Q: What is the target here, and what are we starting from? The target is an acyl carrier protein from Actinomycetes, or one domain of it: MTTVNQTAPSPAADAPAEASVSAPADAQAVLAEISGMLRTMLDEYGLDDIEVTMETRFTEDLELESIDLVTLAGSLEARYGRQVNFAEFVADLELDEIIDLTVGQLVEYVVRCLRAARER
The starting binder is a 67-residue minibinder: SREARKRFLRRIRIERRPERARILLSLYREQLALARQGDEEAAIQVARLAKLFLYDDYLDARDAADQ

Co-folded model of the target and the binder:
């Protein structure tokens, strides 16, 4: 007999702590939150209807500049805390990598940071 | 359209260029002074800002070529 109708997992031993899911380490959830930050920024320019995906490029698709990236860094730190250091992330990139940076790359960075913080 | 949105955003960027320069230079000077006093987080900020100056130079050159 496998686990079909007899699945009786022992959830109490592996149940996640509720407090640690306030910043979920899930790419889709992080994408949704970063998308909200970007729409808020673009709403100040009157362009809040832009669709954001993992393939969206900050430069080519959203036409962001340095000040926008500084603003985004502040929003990320406010939402996720010091476990996310966007300034350090950007400082470690070459210019070409910043120019081609996608929202998905940022999402993956944030997910890695959140997962690393959980394991501490 | 996507092209019209991009042209509009570039126009806003060009209009904001002097304020962008003031903001970034003010941040840079502030963080550099702290970094010279040994503040390690400020040193990270200096490195980020240096990259962002290069990024802005790229954008300005691209915008000029598109004119």
């Amino acid at each position: 007999m496998t686990t079909v109708n007899q699945t009786a997992p022992s959830p109490a031993a592996d149940a996640p702590a509720e407090a640690s899911v306030s910043a979920p380490a899930d790419a889709q959830a992080v994408l949704a939150e970063i998308s909200g930050m970007l729409r808020t920024m673009l709403d100040e320019y009157g362009l809040d209807d832009i669709e954001v995906t993992m393939e969206t490029r900050f430069t080519e698709d959203l036409e962001l500049e340095s000040i926008d990236l500084v603003t985004l860094a502040g929003s990320l730190e406010a939402r996720y805390g010091r476990q996310v250091n966007f300034a350090e992330f950007v400082a470690d990139l070459e210019l070409d990598e910043i120019i081609d940076l996608t929202v998905g790359q940022l999402v993956e960075y944030v997910v890695r940071c959140l997962r690393a913080a959980r394991e501490r | 359209s996507r092209e019209a949105r991009k042209r509009f955003l570039r126009r806003i960027r060009i209009e904001r260029r002097p304020e962008r320069a003031r903001i970034l230079l003010s941040l840079y000077r502030e963080q550099l002074a702290l970094a010279r006093q040994g503040d390690e987080e400020a040193a990270i900020q200096v490195a980020r800002l240096a990259k962002l100056f290069l990024y802005d130079d790229y954008l300005d050159a691209r915008d000029a070529a598109d004119q």

A: Acyl carrier proteins ferry growing acyl chains between enzymes during fatty acid and polyketide synthesis. The site on this one mixes two characters. Acidic target residues such as E60, D61, E63 and E65 lie near nonpolar ones such as L47, I67, L69, V70, V90, L95 and I98. The binder meets them with two helices. Helix 1 brings many arginines, several paired with the acids, while helix 2 brings I44, R48, K51, L52, Y55 and D56. All structures and binding outcomes here are computed by a model; nothing is measured in a laboratory.

Q: Trial 1 makes two swaps, R to W at position 5 on helix 1 and E to Q at position 41 on helix 2. What happens?

A: The pair is superior by the score and becomes the running best. R5 lies against the target's L47 and I50; W5 keeps both and adds L62. E41 only grazes the target's N85, whereas Q41 hydrogen-bonds to it. A large aromatic ring plausibly suits that nonpolar patch better than a charged chain, but the trial can't divide the credit between the swaps.

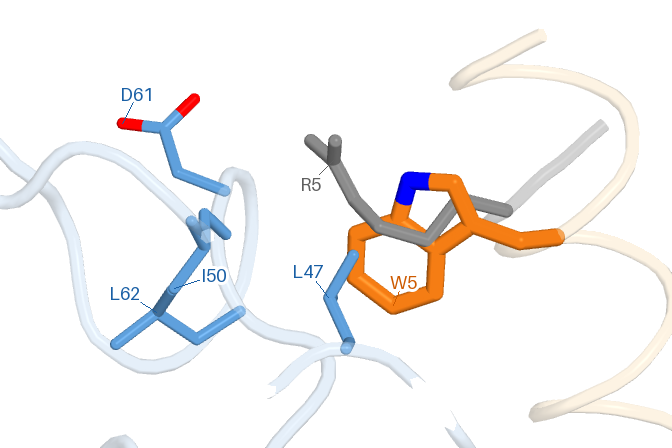
R to W at position 5, with the old side chain in gray, the new one in orange and the target's L47, I50, D61 and L62 in blue. Here and below, any dashes link polar atoms that lie close in one sampled model; the description keeps to bonds found in a majority of the models.

Q: Trial 2 goes to the middle of helix 2, with R to F at position 48. Does the target accept a ring there?

A: It does: the swap is predicted to bind far better, and F48 joins the running best. R48 touches the target's A87 and V90. F48 holds those two and reaches V70 and A73 as well. All four are nonpolar, so an uncharged aromatic side chain probably fits them better than arginine. Nearby, the binder's L24 gains S66 and L52 gains L69, while R20 loses its packing on E65.

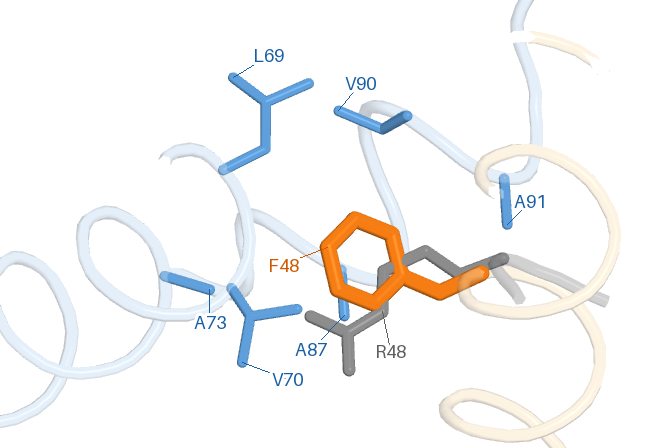
R to F at position 48, shown with the target's L69, V70, A73, A87, V90 and A91.

Q: Trial 3 removes a charge farther along helix 2, D to N at position 56. What does that do?

A: It scores level with the running best, which stays as it is. D56 hydrogen-bonds to both the side chain and the backbone of the target's S66 and rests against it. N56 keeps only the side-chain hydrogen bond, and the binder's L24 also loses S66. Asparagine is still polar enough to hydrogen-bond, which may be why the thinner contact costs nothing visible.

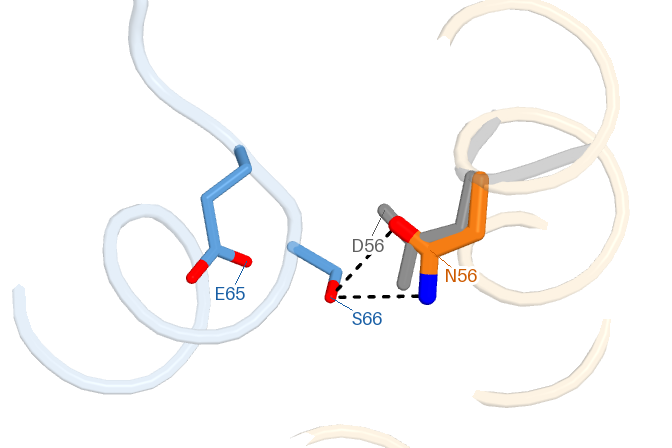
D to N at position 56, shown with the target's E65 and S66.

Q: Trial 4 combines three swaps: R to M at position 10, F to H at position 48 and L to V at position 54. How does the set do?

A: It is predicted to be tolerated, with no real change, so none of it is carried forward. M10 loses the salt bridge to the target's E63. H48 gives up V70 and A73 but keeps A87 and V90, and hydrogen-bonds to the backbone of A87. V54 still meets L95, which the binder's Y55 now touches too. Histidine is also aromatic, which may help it stand in for F48, though the other swaps could be masking a cost or a gain.

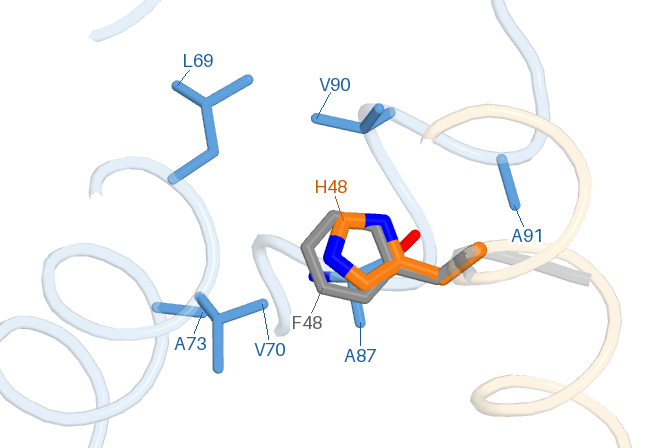
F to H at position 48, shown with the target's L69, V70, A73, A87, V90 and A91.

Q: Trial 5 pairs F to Y at position 8 with R to L at position 62, near the end of helix 2. Is the lost arginine missed?

A: Not visibly: the pair scores about the same, and the running best keeps F8 and R62. Position 8 merely brushes the target's Y45 with either ring. R62 forms a salt bridge with the target's E63, and L62 has no lasting contact at all. Elsewhere the binder's R20 regains its packing on E65, which might offset the lost charge pair.

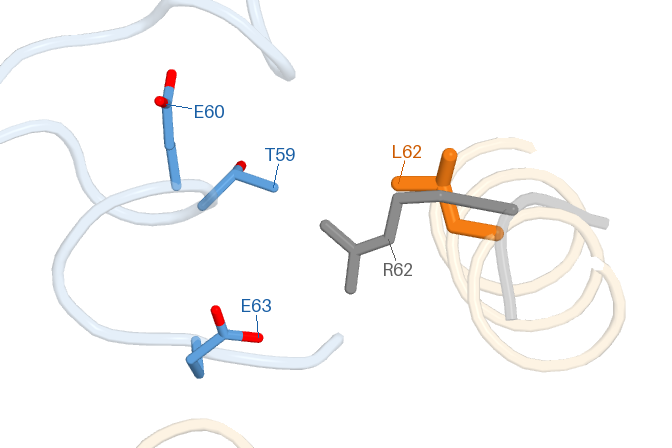
R to L at position 62, shown with the target's T59, E60 and E63.

Q: Trial 6 puts in two tyrosines, I to Y at position 23 on helix 1 and I to Y at position 44 on helix 2. Do they add anything?

A: Nothing the score can see; the pair is predicted to be tolerated and the running best is unchanged. Y23 stays against the target's I67, as I23 does. Y44 keeps E88 but loses A87. F48 picks up F86, while L24 lets go of S66 and I67. These small gains and losses may simply cancel.

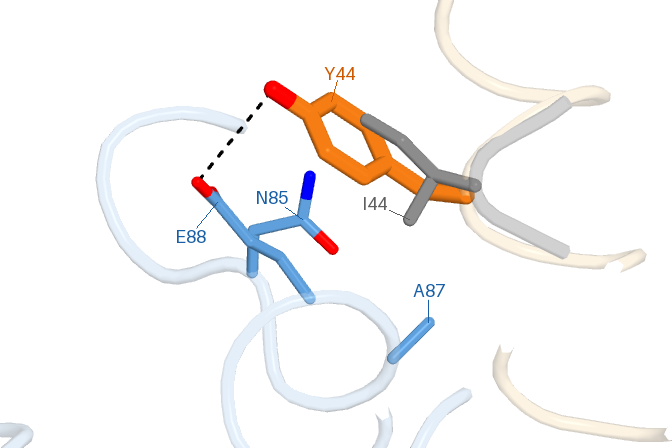
I to Y at position 44, shown with the target's N85, A87 and E88.

Q: Trial 7 makes three swaps on helix 2: Y to R at position 55, D to N at position 56 and R to Y at position 62. What is the result?

A: The set is predicted to bind far worse and is dropped. Y55 lies against the target's T59, E65, L69, I98 and I99, and hydrogen-bonds to T59 and the backbone of L64. R55 keeps hydrogen bonds there, adding one to S66, but packs only on I98. N56 now just skims S66, and Y62 makes no lasting contact. On helix 1, R10 loses its salt bridge to E63. D to N at position 56 is harmless alone in trial 3, so suspicion falls on the lost tyrosine ring, though this trial doesn't prove it.

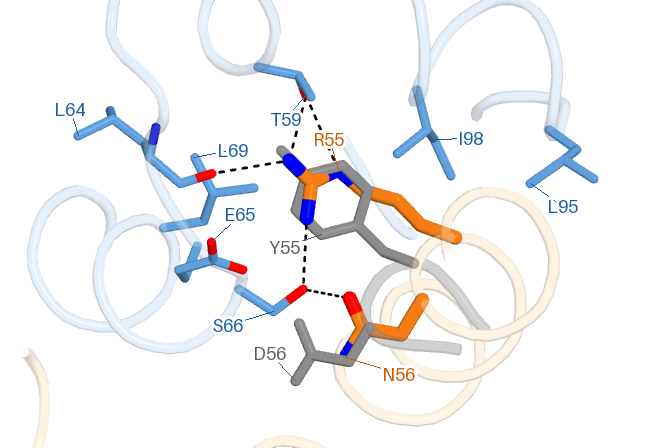
Y to R at position 55 and D to N at position 56, shown with the target's T59, L64, E65, S66, L69, L95 and I98.

Q: Trial 8 swaps L to M at positions 24 and 27 on helix 1, and L to K at position 54 on helix 2. Do such modest changes register?

A: They do: the set scores above the running best and replaces it. M24 touches the target's S66 and I67, just as L24 does. M27 settles against V70, which L27 only grazes. K54 stays on L95. The new V70 contact is the clearest difference, and methionine's long nonpolar chain may explain it, but the three swaps arrive together and none can claim the gain.

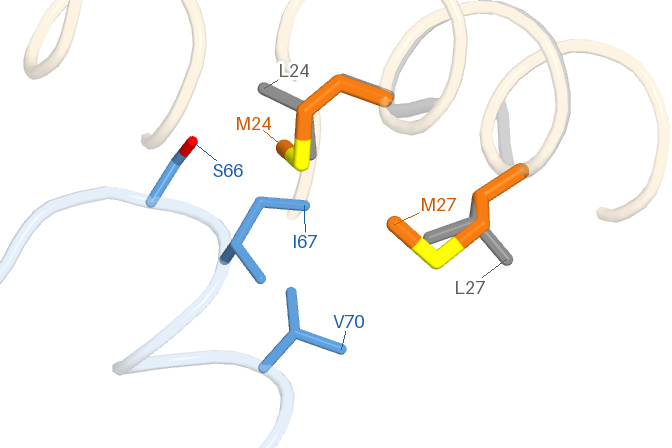
L to M at positions 24 and 27, shown with the target's S66, I67 and V70.

Q: Trial 9 tries A to L at position 47 and K to G at position 54. Does position 54 need a side chain?

A: Apparently not much: the pair is predicted to be tolerated, level with the running best, which keeps A47 and K54. G54 all but loses the target's L95, as expected for a residue without a side chain. L47 brushes A91 no more firmly than A47 does. The L95 contact from position 54 therefore looks minor, unless L47 quietly compensates.

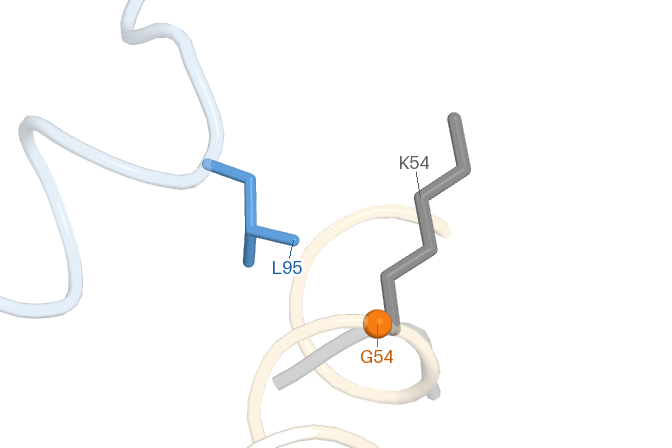
K to G at position 54, shown with the target's L95.

Q: Trial 10 has R to Q at position 16, M back to L at position 27, and L to K at position 52. Where does that leave the design?

A: It is expected to be a far weaker binder, so the running best stands. Q16 loses the hydrogen bond R16 makes to the target's Y45, and L27 loses V70. K52 still touches S66 and V70 and hydrogen-bonds to S66, but no longer rests on L69. A charged lysine in place of leucine beside nonpolar residues is a plausible source of trouble, yet the three swaps can't be separated.

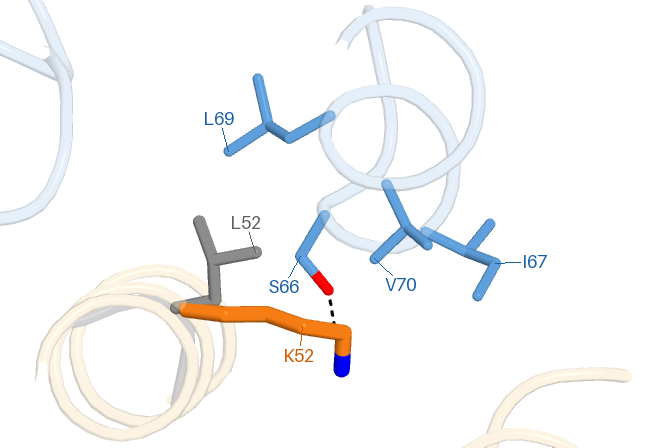
L to K at position 52, shown with the target's S66, I67, L69 and V70.

Q: Trial 11 takes W back to R at position 5 and adds A to S at position 21. Is the tryptophan essential?

A: It doesn't seem so: the score barely moves, and the running best retains W5 and A21. In this context W5 rests only on the target's L47, while R5 touches L47 and I50. Position 21 has no lasting contact either way. The binder's F8 also gains L47, and R16 packs on Y45. Both residues can cover this patch, which may be why they come out even.

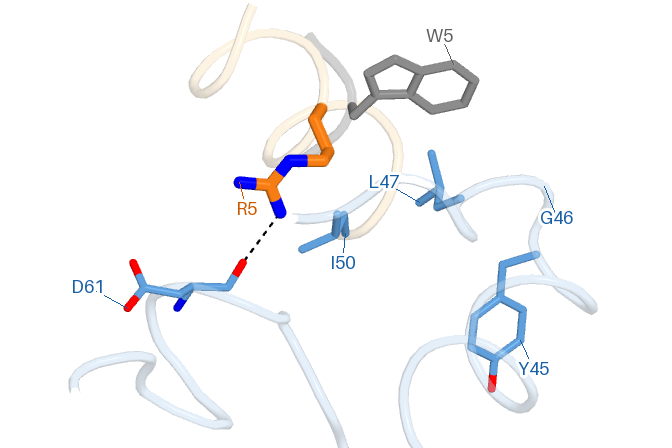
W to R at position 5, shown with the target's Y45, G46, L47, I50 and D61.

Q: Trial 12 is a single swap on helix 1, R to W at position 20. Does another large ring help?

A: No, it is inferior by the score and is not kept. R20 packs on the target's E65 and I67 and forms a salt bridge with E65. W20 keeps the packing but, being uncharged, can't keep the salt bridge. That lost charge pair is the likeliest reason, though R13 also loses its hydrogen bond to the backbone of E63, and I23 loses I67.

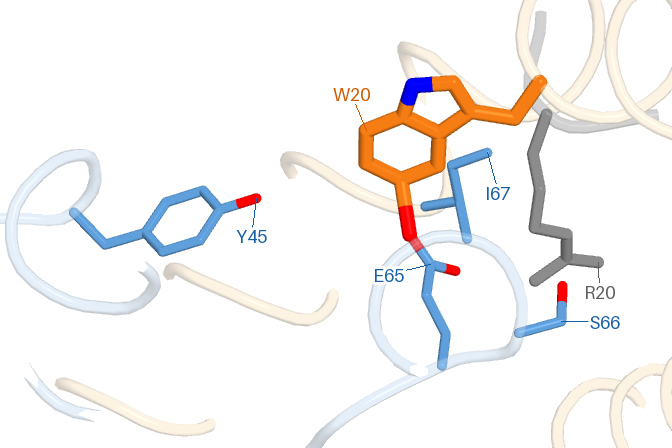
R to W at position 20, shown with the target's Y45, E65, S66 and I67.

Q: Trial 13 only reshapes a side chain, L to I at position 9. Does shape matter there?

A: Hardly, by this prediction: it scores level, and L9 stays in the running best. L9 touches the target's Y45, L47 and E63; I9 keeps only Y45. The two side chains are equally nonpolar and alike in size, which may soften the change, but the contacts alone would suggest a larger cost.

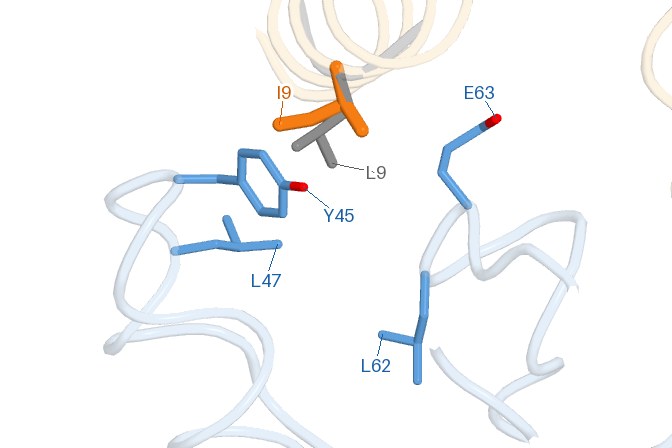
L to I at position 9, shown with the target's Y45, L47, L62 and E63.

Q: Trial 14 tests the edge of helix 2 with Q to M at position 41. Is the hydrogen bond there worth much?

A: Seemingly little: the swap is predicted to be tolerated, with no gain, and Q41 remains. Q41 hydrogen-bonds to the target's N85, while nonpolar M41 can't do so through its side chain and only grazes that residue. The single bond probably contributes little to the predicted binding.

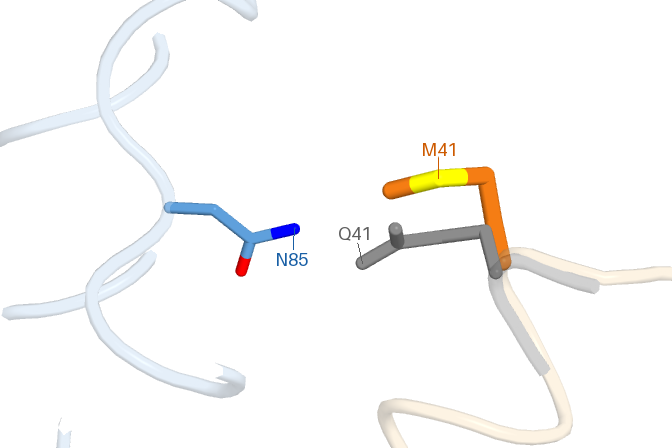
Q to M at position 41, shown with the target's N85.

Q: Trial 15 replaces another helix 1 arginine, R to N at position 13. Does it behave like position 20?

A: It doesn't: the score holds steady, and the running best keeps R13. N13 loses the salt bridge to the target's D68 and the packing on E63, but still hydrogen-bonds to the backbone of E63 and touches E65. Neighbouring arginines may cover the loss, since R17 gains a salt bridge with E65 and R20 a hydrogen bond to Y45. D56, however, loses its packing on S66 and its hydrogen bond to that residue's backbone.

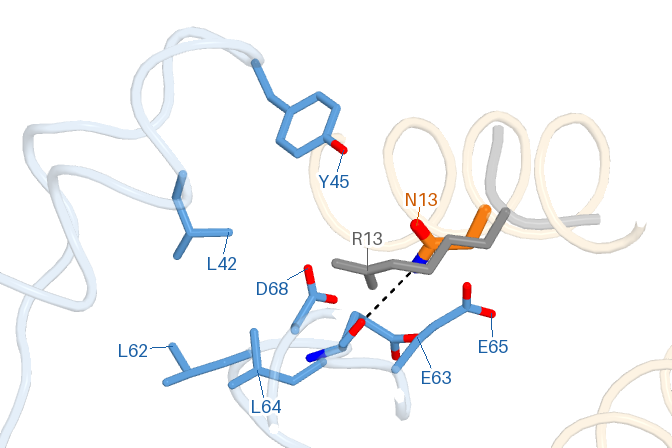
R to N at position 13, shown with the target's L42, Y45, L62, E63, L64, E65 and D68.

Q: Trial 16 returns to position 48 with F to K, alone. Can a long charged chain do the ring's job?

A: It can't: the swap is predicted to be very damaging and is rejected. F48 covers the target's V70, A73, A87 and V90; K48 loses all four and touches only A91. Lysine's charge is likely a poor match for that nonpolar surface. Q41 also loses its hydrogen bond to N85, and L52 its contact with L69.

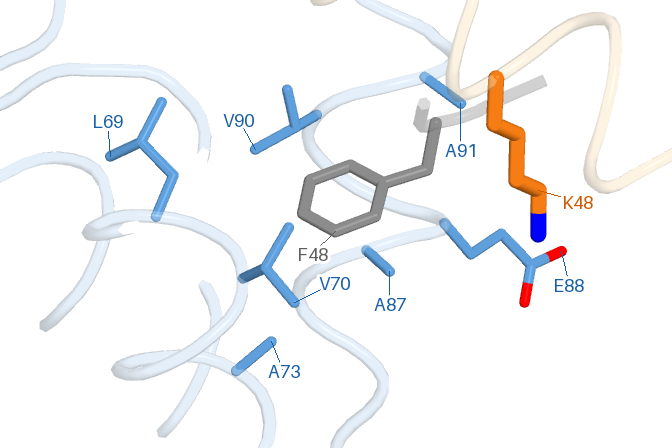
F to K at position 48, shown with the target's L69, V70, A73, A87, E88, V90 and A91.

Q: Trial 17 pairs F to R at position 8 with Q back to E at position 41. Does either charge matter?

A: Not detectably: the pair is on a par with the running best, which keeps F8 and Q41. R8 gains a hydrogen bond to the backbone of the target's Y45, where F8 has no lasting contact. E41 hydrogen-bonds to N85 just as Q41 does. With that contact preserved, a flat result at position 41 is unsurprising, and R8's new bond brings no visible benefit.

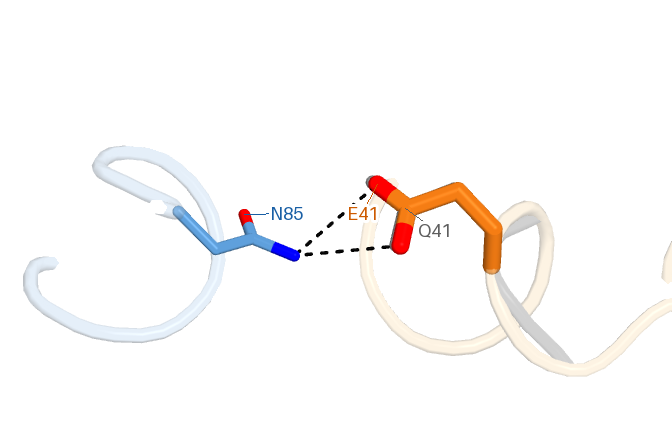
Q to E at position 41, shown with the target's N85.

Q: Trial 18 swaps R to K at position 2, R to E at position 16 and Y to N at position 55. How does it fare?

A: It scores below the running best and is not kept. K2 loses the hydrogen bond to the backbone of the target's D61, and E16 only skims Y45. N55 retains just I98 of everything Y55 holds. Asparagine is smaller and has no ring, so it probably can't fill the tyrosine's place, but the swaps at positions 2 and 16 may share the blame.

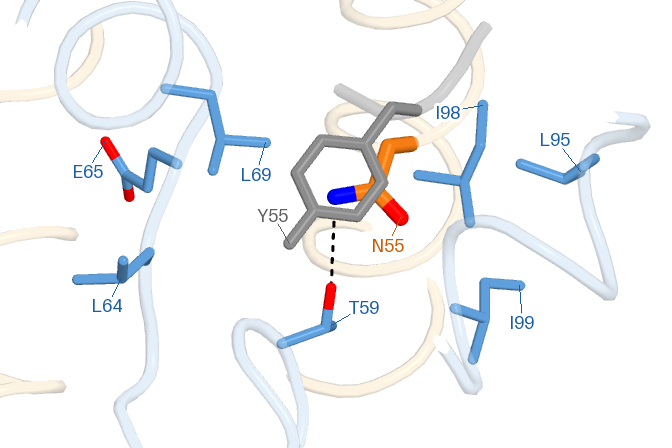
Y to N at position 55, shown with the target's T59, L64, E65, L69, L95, I98 and I99.

Q: Which design comes out on top?

A: The overall best is the one set in trial 8, carrying W5, M24, M27, Q41, F48 and K54. It is predicted to bind far better than the start, with a confidently modelled interface: SREAWKRFLRRIRIERRPERARIMLSMYREQLALARQGDEQAAIQVAFLAKLFKYDDYLDARDAADQ

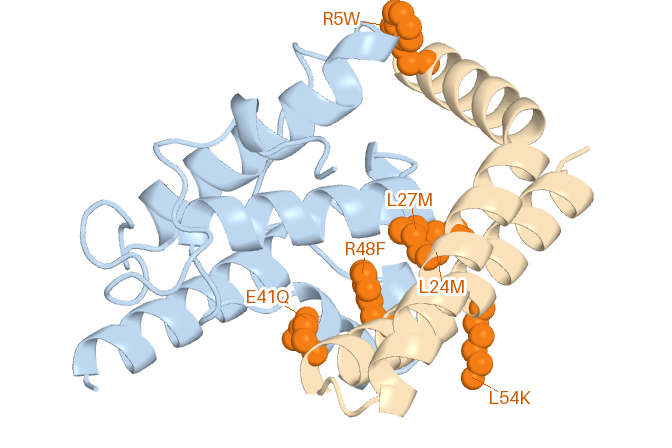
The whole final complex, with the target in pale blue, the binder in pale orange and the side chains that differ from the start as orange spheres.

Q: So what does this target want from a binder?

A: The predictions favor a large, uncharged ring at position 48, against the target's V70, A73, A87 and V90. F beats R there and far outscores K, while H is tolerated in company. Position 20 favors R, which pairs with the target's E65; W is worse. Y at position 55 spans T59, E65, L69, I98 and I99, and both sets that replace it fall, so keeping it looks wise, though neither isolates it. Keeping L at position 52 and M at position 27 is also the cautious choice, since their changes are tested only in groups.

Other positions look forgiving. Single swaps at 9, 13, 41 and 56 leave the score level, as do paired swaps involving 5, 8 and 62. Not every salt bridge or hydrogen bond therefore earns its place. What to avoid is charge against the nonpolar patch facing position 48, and the loss of R20's charge beside E65.